Interviewer: What surface does this antibody Fv cover? Its target is a family 25 glycosyl hydrolase from Selenomonadaceae, possibly one domain of it.

Target sequence: MKGIDVSYANGRVNWDAVAAAGYKFAICRCTYGRHGIDETFIENVNGAHAAGLQVGAYHYSYALNVSQAIEEAEHCRKVIEDAGVLLELPVWFDMEDADGYKVKNGFAFDPNEITAMCRAFLDNIQLNCGVYASFSWLTTYIDWQSLGCAVWNAEWGPGDDIKGMMWQYTDNQHIPGAGYFDANYIYES

Starting antibody: VH: QVQLVQSGAEVKKPGASVKVSCKASGYTFTDYYAHWVRQAPGQGLEWMGRILAVNGLTKYAPRLQDRVTMTRDTSTSTVYMELSSLRSEDTAVYYCARGTGLSPLDYWGQGTTVTVSS VL: DVVMTQSPLSLPVTLGQPASISCKSSQSLEDPVGDNWVHWFQQRPGQSPRRLIYKVSNRSSGVPDRFSGSGSGTDFTLKISRVEAEDVGVYYCMQNLEVPDTFGQGTRLEIK

Designer: It covers a patch of helix, loop and strand rich in aromatic side chains. Heavy-chain Leu52, Asn55 and Leu57 meet the helical part at target Phe135 and Thr139, heavy-chain Lys59 forms a salt bridge with target Asp161, and light-chain Val33 rests against target Lys2, Tyr169 and Tyr185. Numbering runs sequentially along each chain. All structures and binding outcomes here are computed estimates, not measurements.

Interviewer: The starting antibody is our template, the best design so far. What happens with heavy-chain Tyr33 to Ile and Gly101 to Tyr?

Designer: Tyr33 grazes target Phe135 and Glu155, and Gly101 skims the target loop of Trp156, Gly157 and Pro158. Predicted affinity falls sharply. No reliable bound arrangement emerges, perhaps because a ring cannot fit where glycine sits, though either substitution could be responsible.

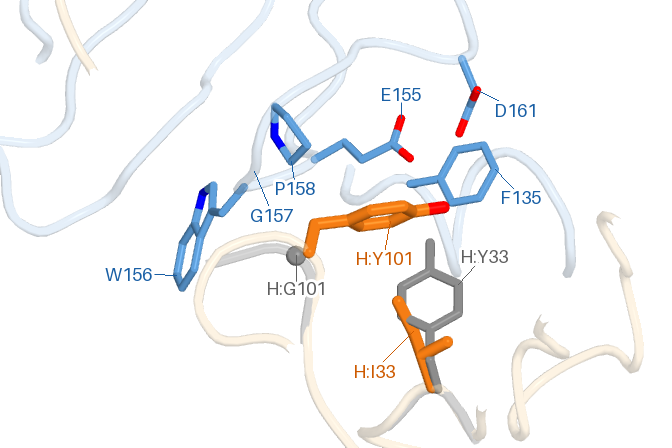
Heavy-chain Tyr33 to Ile and Gly101 to Tyr, overlaid on the template near target Phe135 and Trp156, with old side chains gray, new ones orange and target residues blue. Here and below, any dashes link polar atoms that lie close in one sampled model; some don't hold up in repeat predictions, and the text doesn't count them.

Interviewer: And light-chain Pro32 to Lys with Val99 to Ile?

Designer: Pro32, in CDR-L1, lies against target Tyr185, while Val99, in CDR-L3, has no lasting contact. Computed binding goes up greatly, and this becomes the template. Lys32 still meets Tyr185 and Ile99 finds no steady partner, so the contacts don't explain the gain.

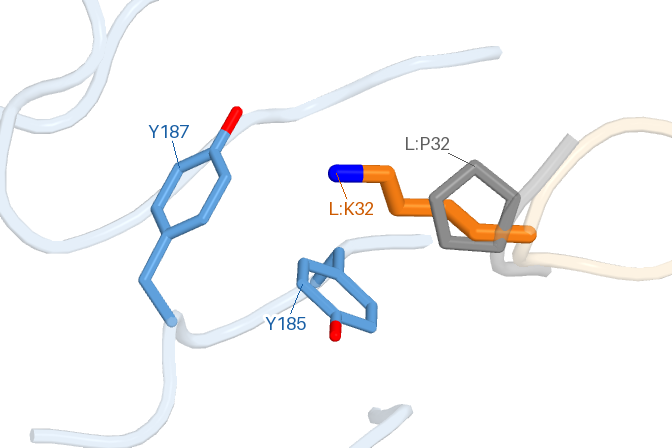
Light-chain Pro32 to Lys beside target Tyr185 and Tyr187.

Interviewer: What about heavy-chain Leu102 to Thr with light-chain Trp37 to Ser?

Designer: Leu102, in CDR-H3, presses against target Trp156, and the framework residue Trp37 covers target Gly157 and Pro158. Computed binding goes far down. The antibody has no dependable placement, plausibly because two small polar groups replace much of its nonpolar contact surface.

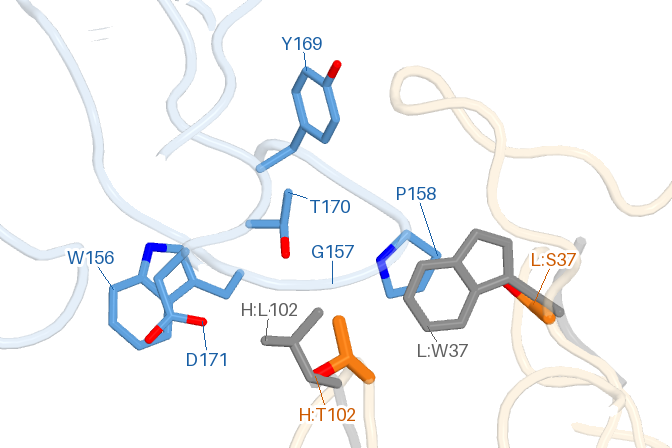
Heavy-chain Leu102 to Thr and light-chain Trp37 to Ser, overlaid on the template near target Trp156, Gly157 and Pro158.

Interviewer: The next step pairs heavy-chain Gly101 to Glu with light-chain Asp35 to Ser.

Designer: Gly101 borders the target's Trp156 loop, and Asp35 brushes target Tyr169. Predicted affinity falls steeply, with no convincing complex. Glutamate may crowd the loop or bury a charge, although losing the aspartate could also matter.

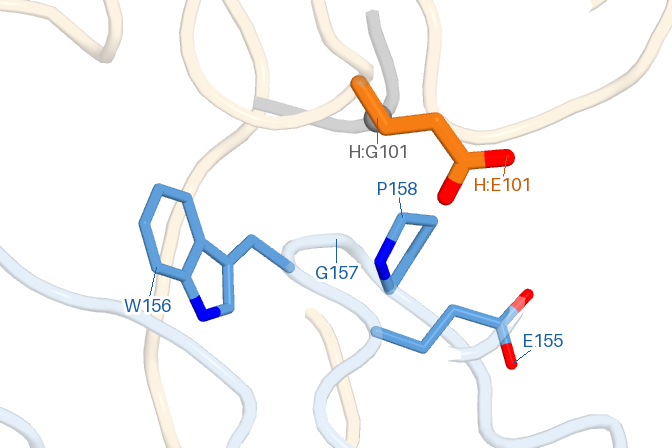
Heavy-chain Gly101 to Glu beside target Glu155 through Pro158.

Interviewer: How do heavy-chain Leu52 to Trp and Gly101 to Val fare?

Designer: Leu52, in CDR-H2, leans on target Phe135, and Gly101 lies by the same loop. There is a large fall in predicted affinity. The binding mode is unresolved, but both substitutions add bulk, which suggests crowding.

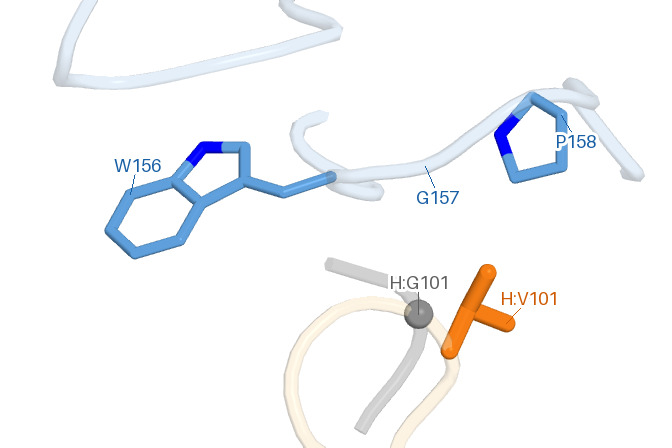
Heavy-chain Gly101 to Val beside target Trp156, Gly157 and Pro158.

Interviewer: And heavy-chain Asn55 to Gln with Leu102 to Tyr?

Designer: Asn55 hydrogen-bonds to target Thr139, and Leu102 contacts target Trp156. Computed binding drops a long way, leaving no trustworthy structure. A longer amide might overshoot its partner, or tyrosine might fit poorly in leucine's space.

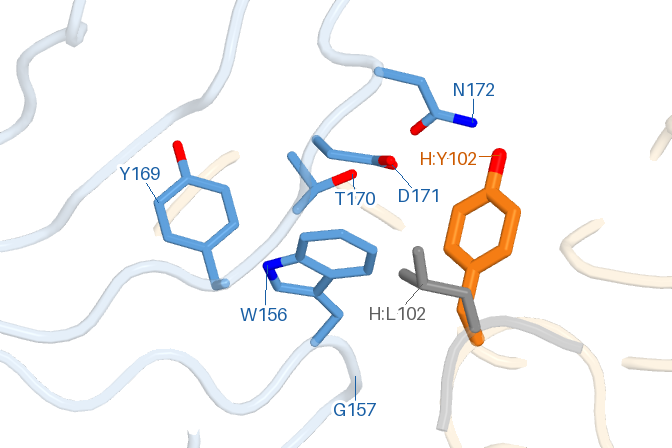
Heavy-chain Leu102 to Tyr, overlaid on the template near target Trp156 and Tyr169.

Interviewer: What follows from light-chain Trp37 to Ile and Asn96 to Pro?

Designer: Trp37 spans target Gly157 and Pro158, and Asn96 just reaches that proline. Predicted affinity falls heavily. No clear docking remains. Isoleucine is nonpolar but lacks tryptophan's flat face, which may matter here, and proline could distort CDR-L3.

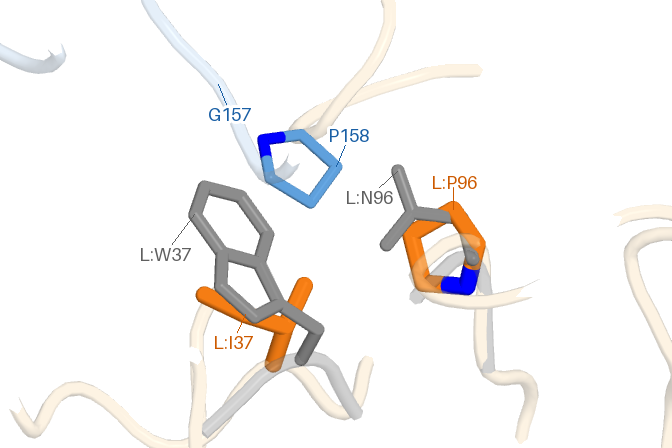
Light-chain Trp37 to Ile and Asn96 to Pro, overlaid on the template near target Gly157 and Pro158.

Interviewer: Take heavy-chain Leu52 to Glu with light-chain Asn96 to Ser.

Designer: Leu52 sits against target Phe135, and Asn96 grazes target Pro158. Computed binding holds about level, so the template stays. Glu52 only brushes Phe135, Ser96 keeps the faint proline contact, and heavy-chain Asn55 loses its hydrogen bond to target Thr139. Apparently neither that bond nor the leucine's packing is indispensable.

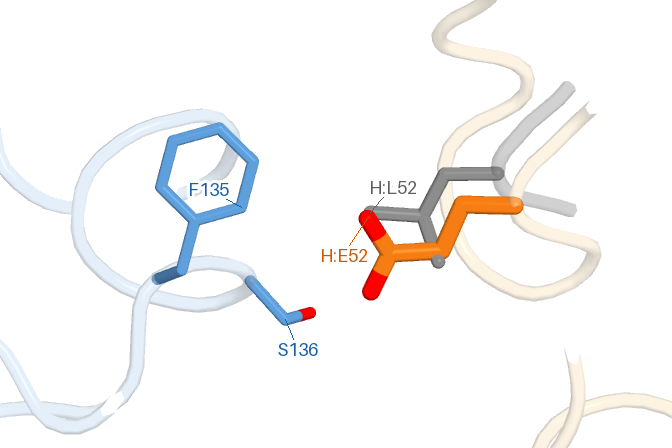
Heavy-chain Leu52 to Glu beside target Phe135 and Ser136.

Interviewer: What of heavy-chain Gly101 to Leu with light-chain Lys32 to Tyr?

Designer: Gly101 skims the target's Trp156 loop, and Lys32 rests on target Tyr185. Predicted affinity plunges, and the complex becomes uncertain. Four different replacements for this glycine have now accompanied large losses. That suggests its small size or backbone freedom matters, though none comes alone.

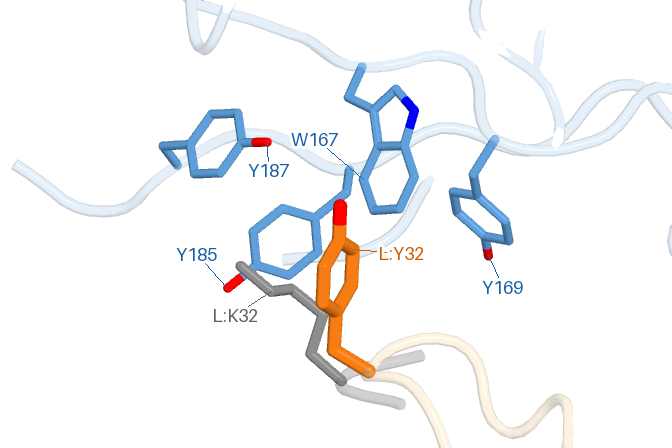
Light-chain Lys32 to Tyr, overlaid on the template near target Trp167, Tyr185 and Tyr187.

Interviewer: And heavy-chain Asn55 to Ser with light-chain Lys32 to Met?

Designer: Asn55 bonds to target Thr139, while Lys32 meets target Tyr185. Computed binding goes down. Met32 spreads across target Trp167, Tyr185 and Tyr187, but Ser55 hardly reaches target Thr139 and Thr140, and heavy-chain Leu57 no longer presses on Thr139. The looser hold on the helix may outweigh the added aromatic contacts.

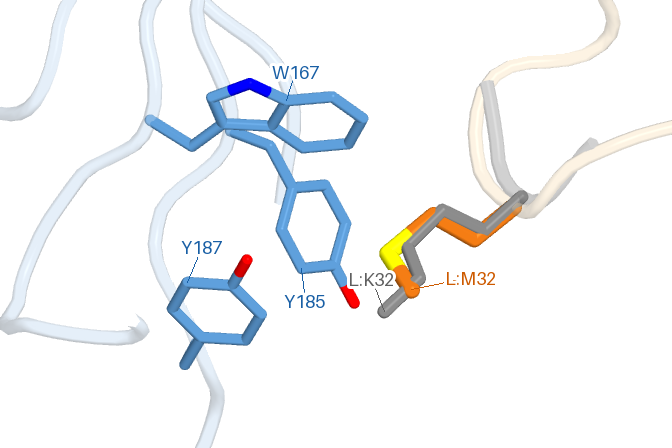
Light-chain Lys32 to Met beside target Trp167, Tyr185 and Tyr187.

Interviewer: This step combines heavy-chain Gly101 to Val and Leu102 to Tyr.

Designer: Both face target Trp156, the glycine lightly and the leucine closely. Predicted affinity falls a great deal. There is no credible bound structure, as in the earlier steps containing either substitution. This stretch of CDR-H3 probably has little room to spare.

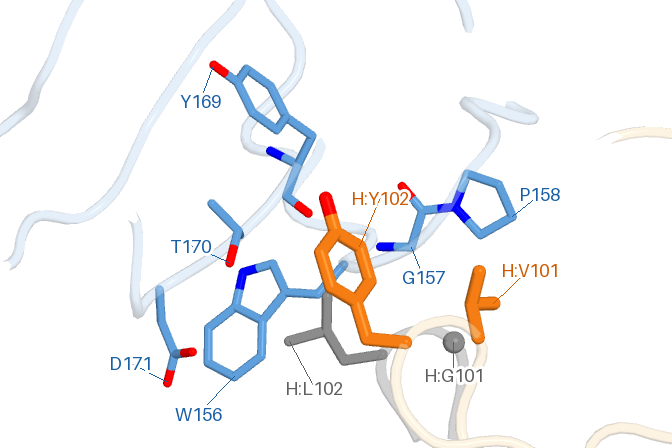
Heavy-chain Gly101 to Val and Leu102 to Tyr, overlaid on the template near target Trp156, Pro158 and Tyr169.

Interviewer: How about heavy-chain Arg50 to Glu and Leu57 to Gln?

Designer: Arg50 lightly touches target Asp161, and Leu57 lies across target Phe135 and Thr139. Computed binding goes down sharply. The new contacts cannot be placed, but glutamate could repel Asp161, and polar glutamine may be a poor cover for the phenyl ring.

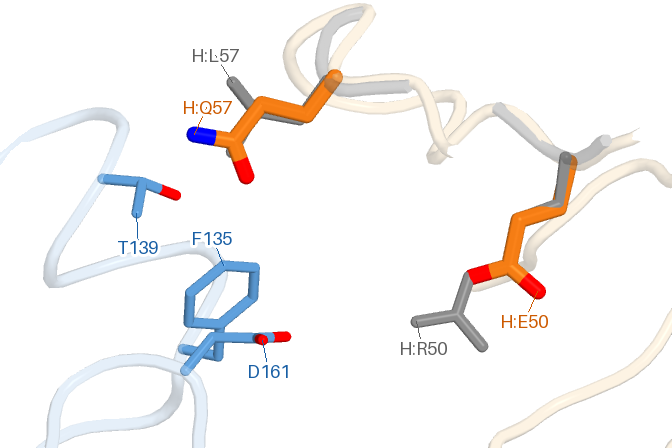
Heavy-chain Arg50 to Glu and Leu57 to Gln beside target Phe135, Thr139 and Asp161.

Interviewer: And heavy-chain Tyr33 to Arg with light-chain Trp37 to Ala?

Designer: Tyr33 brushes target Glu155, and Trp37 covers target Gly157 and Pro158. The fall in predicted affinity is large, with no settled binding mode. Any attraction between arginine and Glu155 seems unable to make up for removing two aromatic side chains.

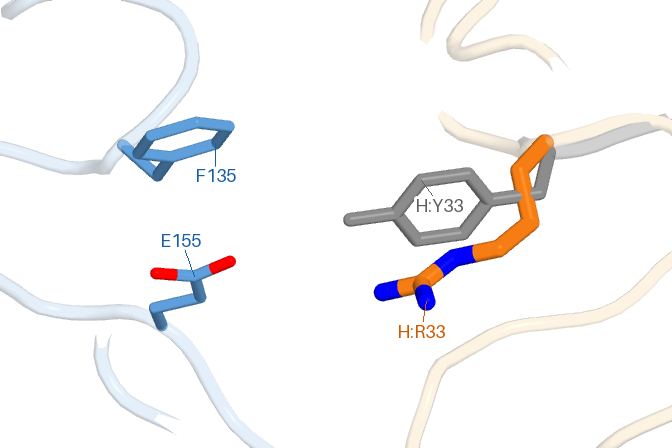
Heavy-chain Tyr33 to Arg, overlaid on the template near target Phe135 and Glu155.

Interviewer: What happens with light-chain Asp31 to Asn and Lys32 to Pro?

Designer: Asp31 has no persistent target contact, and Lys32 lies on target Tyr185. Predicted affinity rises, making this the template. Asn31 hydrogen-bonds to the backbone of target Pro158, and the restored Pro32 keeps the Tyr185 contact. Heavy-chain Asn55 also gains packing and a hydrogen bond with target Thr140. Unlike aspartate, asparagine can donate a hydrogen bond to a backbone carbonyl, a plausible contribution that this pairing cannot isolate.

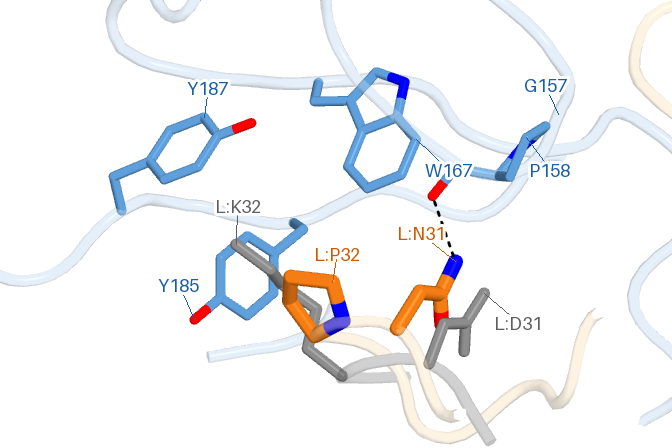
Light-chain Asp31 to Asn and Lys32 to Pro beside target Pro158 and Tyr185.

Interviewer: And heavy-chain Arg50 to Ile with light-chain Leu97 to Phe?

Designer: Arg50 grazes target Asp161, and Leu97 nestles against target Pro158. Computed binding goes down. Ile50 has no steady contact, Phe97 only skims Pro158, and heavy-chain Asn55 loses its packing against target Thr140. Removing a positive charge near Asp161, or a poorer fit against the proline, could explain it.

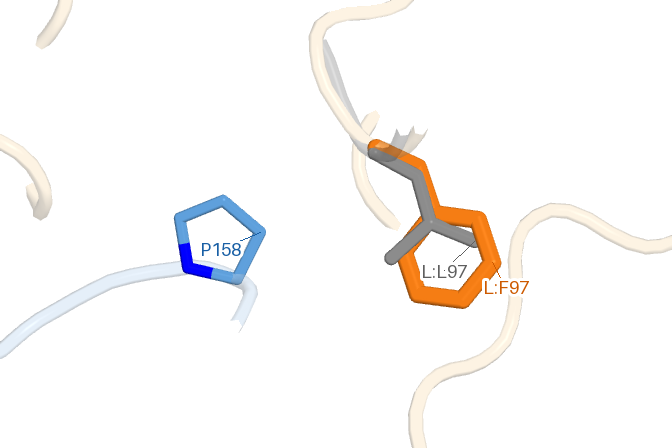
Light-chain Leu97 to Phe beside target Pro158.

Interviewer: Which design comes out best overall?

Designer: The one carrying light-chain Asp31 to Asn and Val99 to Ile, with proline back at light-chain position 32. Its predicted affinity is far above the starting antibody's, and its interface is modelled with confidence.

Final sequence: VH: QVQLVQSGAEVKKPGASVKVSCKASGYTFTDYYAHWVRQAPGQGLEWMGRILAVNGLTKYAPRLQDRVTMTRDTSTSTVYMELSSLRSEDTAVYYCARGTGLSPLDYWGQGTTVTVSS VL: DVVMTQSPLSLPVTLGQPASISCKSSQSLENPVGDNWVHWFQQRPGQSPRRLIYKVSNRSSGVPDRFSGSGSGTDFTLKISRVEAEDVGVYYCMQNLEIPDTFGQGTRLEIK

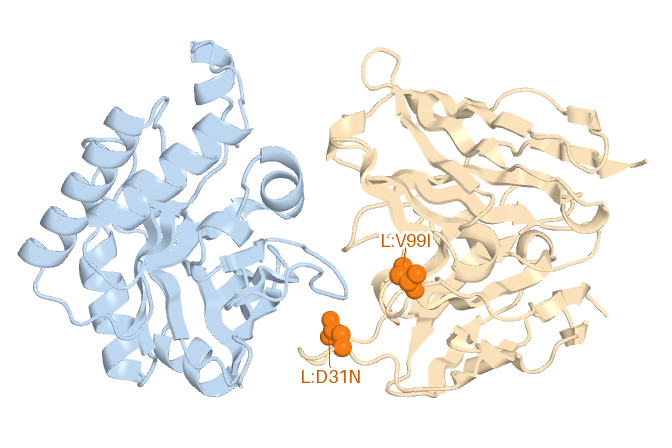
The whole final complex, with the target pale blue, the antibody pale orange and side chains that differ from the start as orange spheres.

Interviewer: So what does this target want from a binder?

Designer: The predictions favor close nonpolar cover of the target loop from Trp156 to Pro158. That means leucines at heavy-chain 102 and light-chain 97, tryptophan's broad face at light-chain 37, and glycine at heavy-chain 101, joined by a hydrogen-bond donor at light-chain 31.

Around that loop, they favor nonpolar heavy-chain Leu57 on target Phe135, the short amide of heavy-chain Asn55 at target Thr139 and Thr140, and positive heavy-chain Lys59 and Arg50 near target Asp161. Compact light-chain Pro32 and Val33 cover target Tyr185. Light-chain Ile99 arrives with a large computed gain, though its role is unexplained.

They argue against enlarging heavy-chain Gly101, replacing heavy-chain Leu102 or Tyr33, shrinking light-chain Trp37, or removing positive charge near target Asp161. Because every step changes two residues, these individual preferences remain inferences.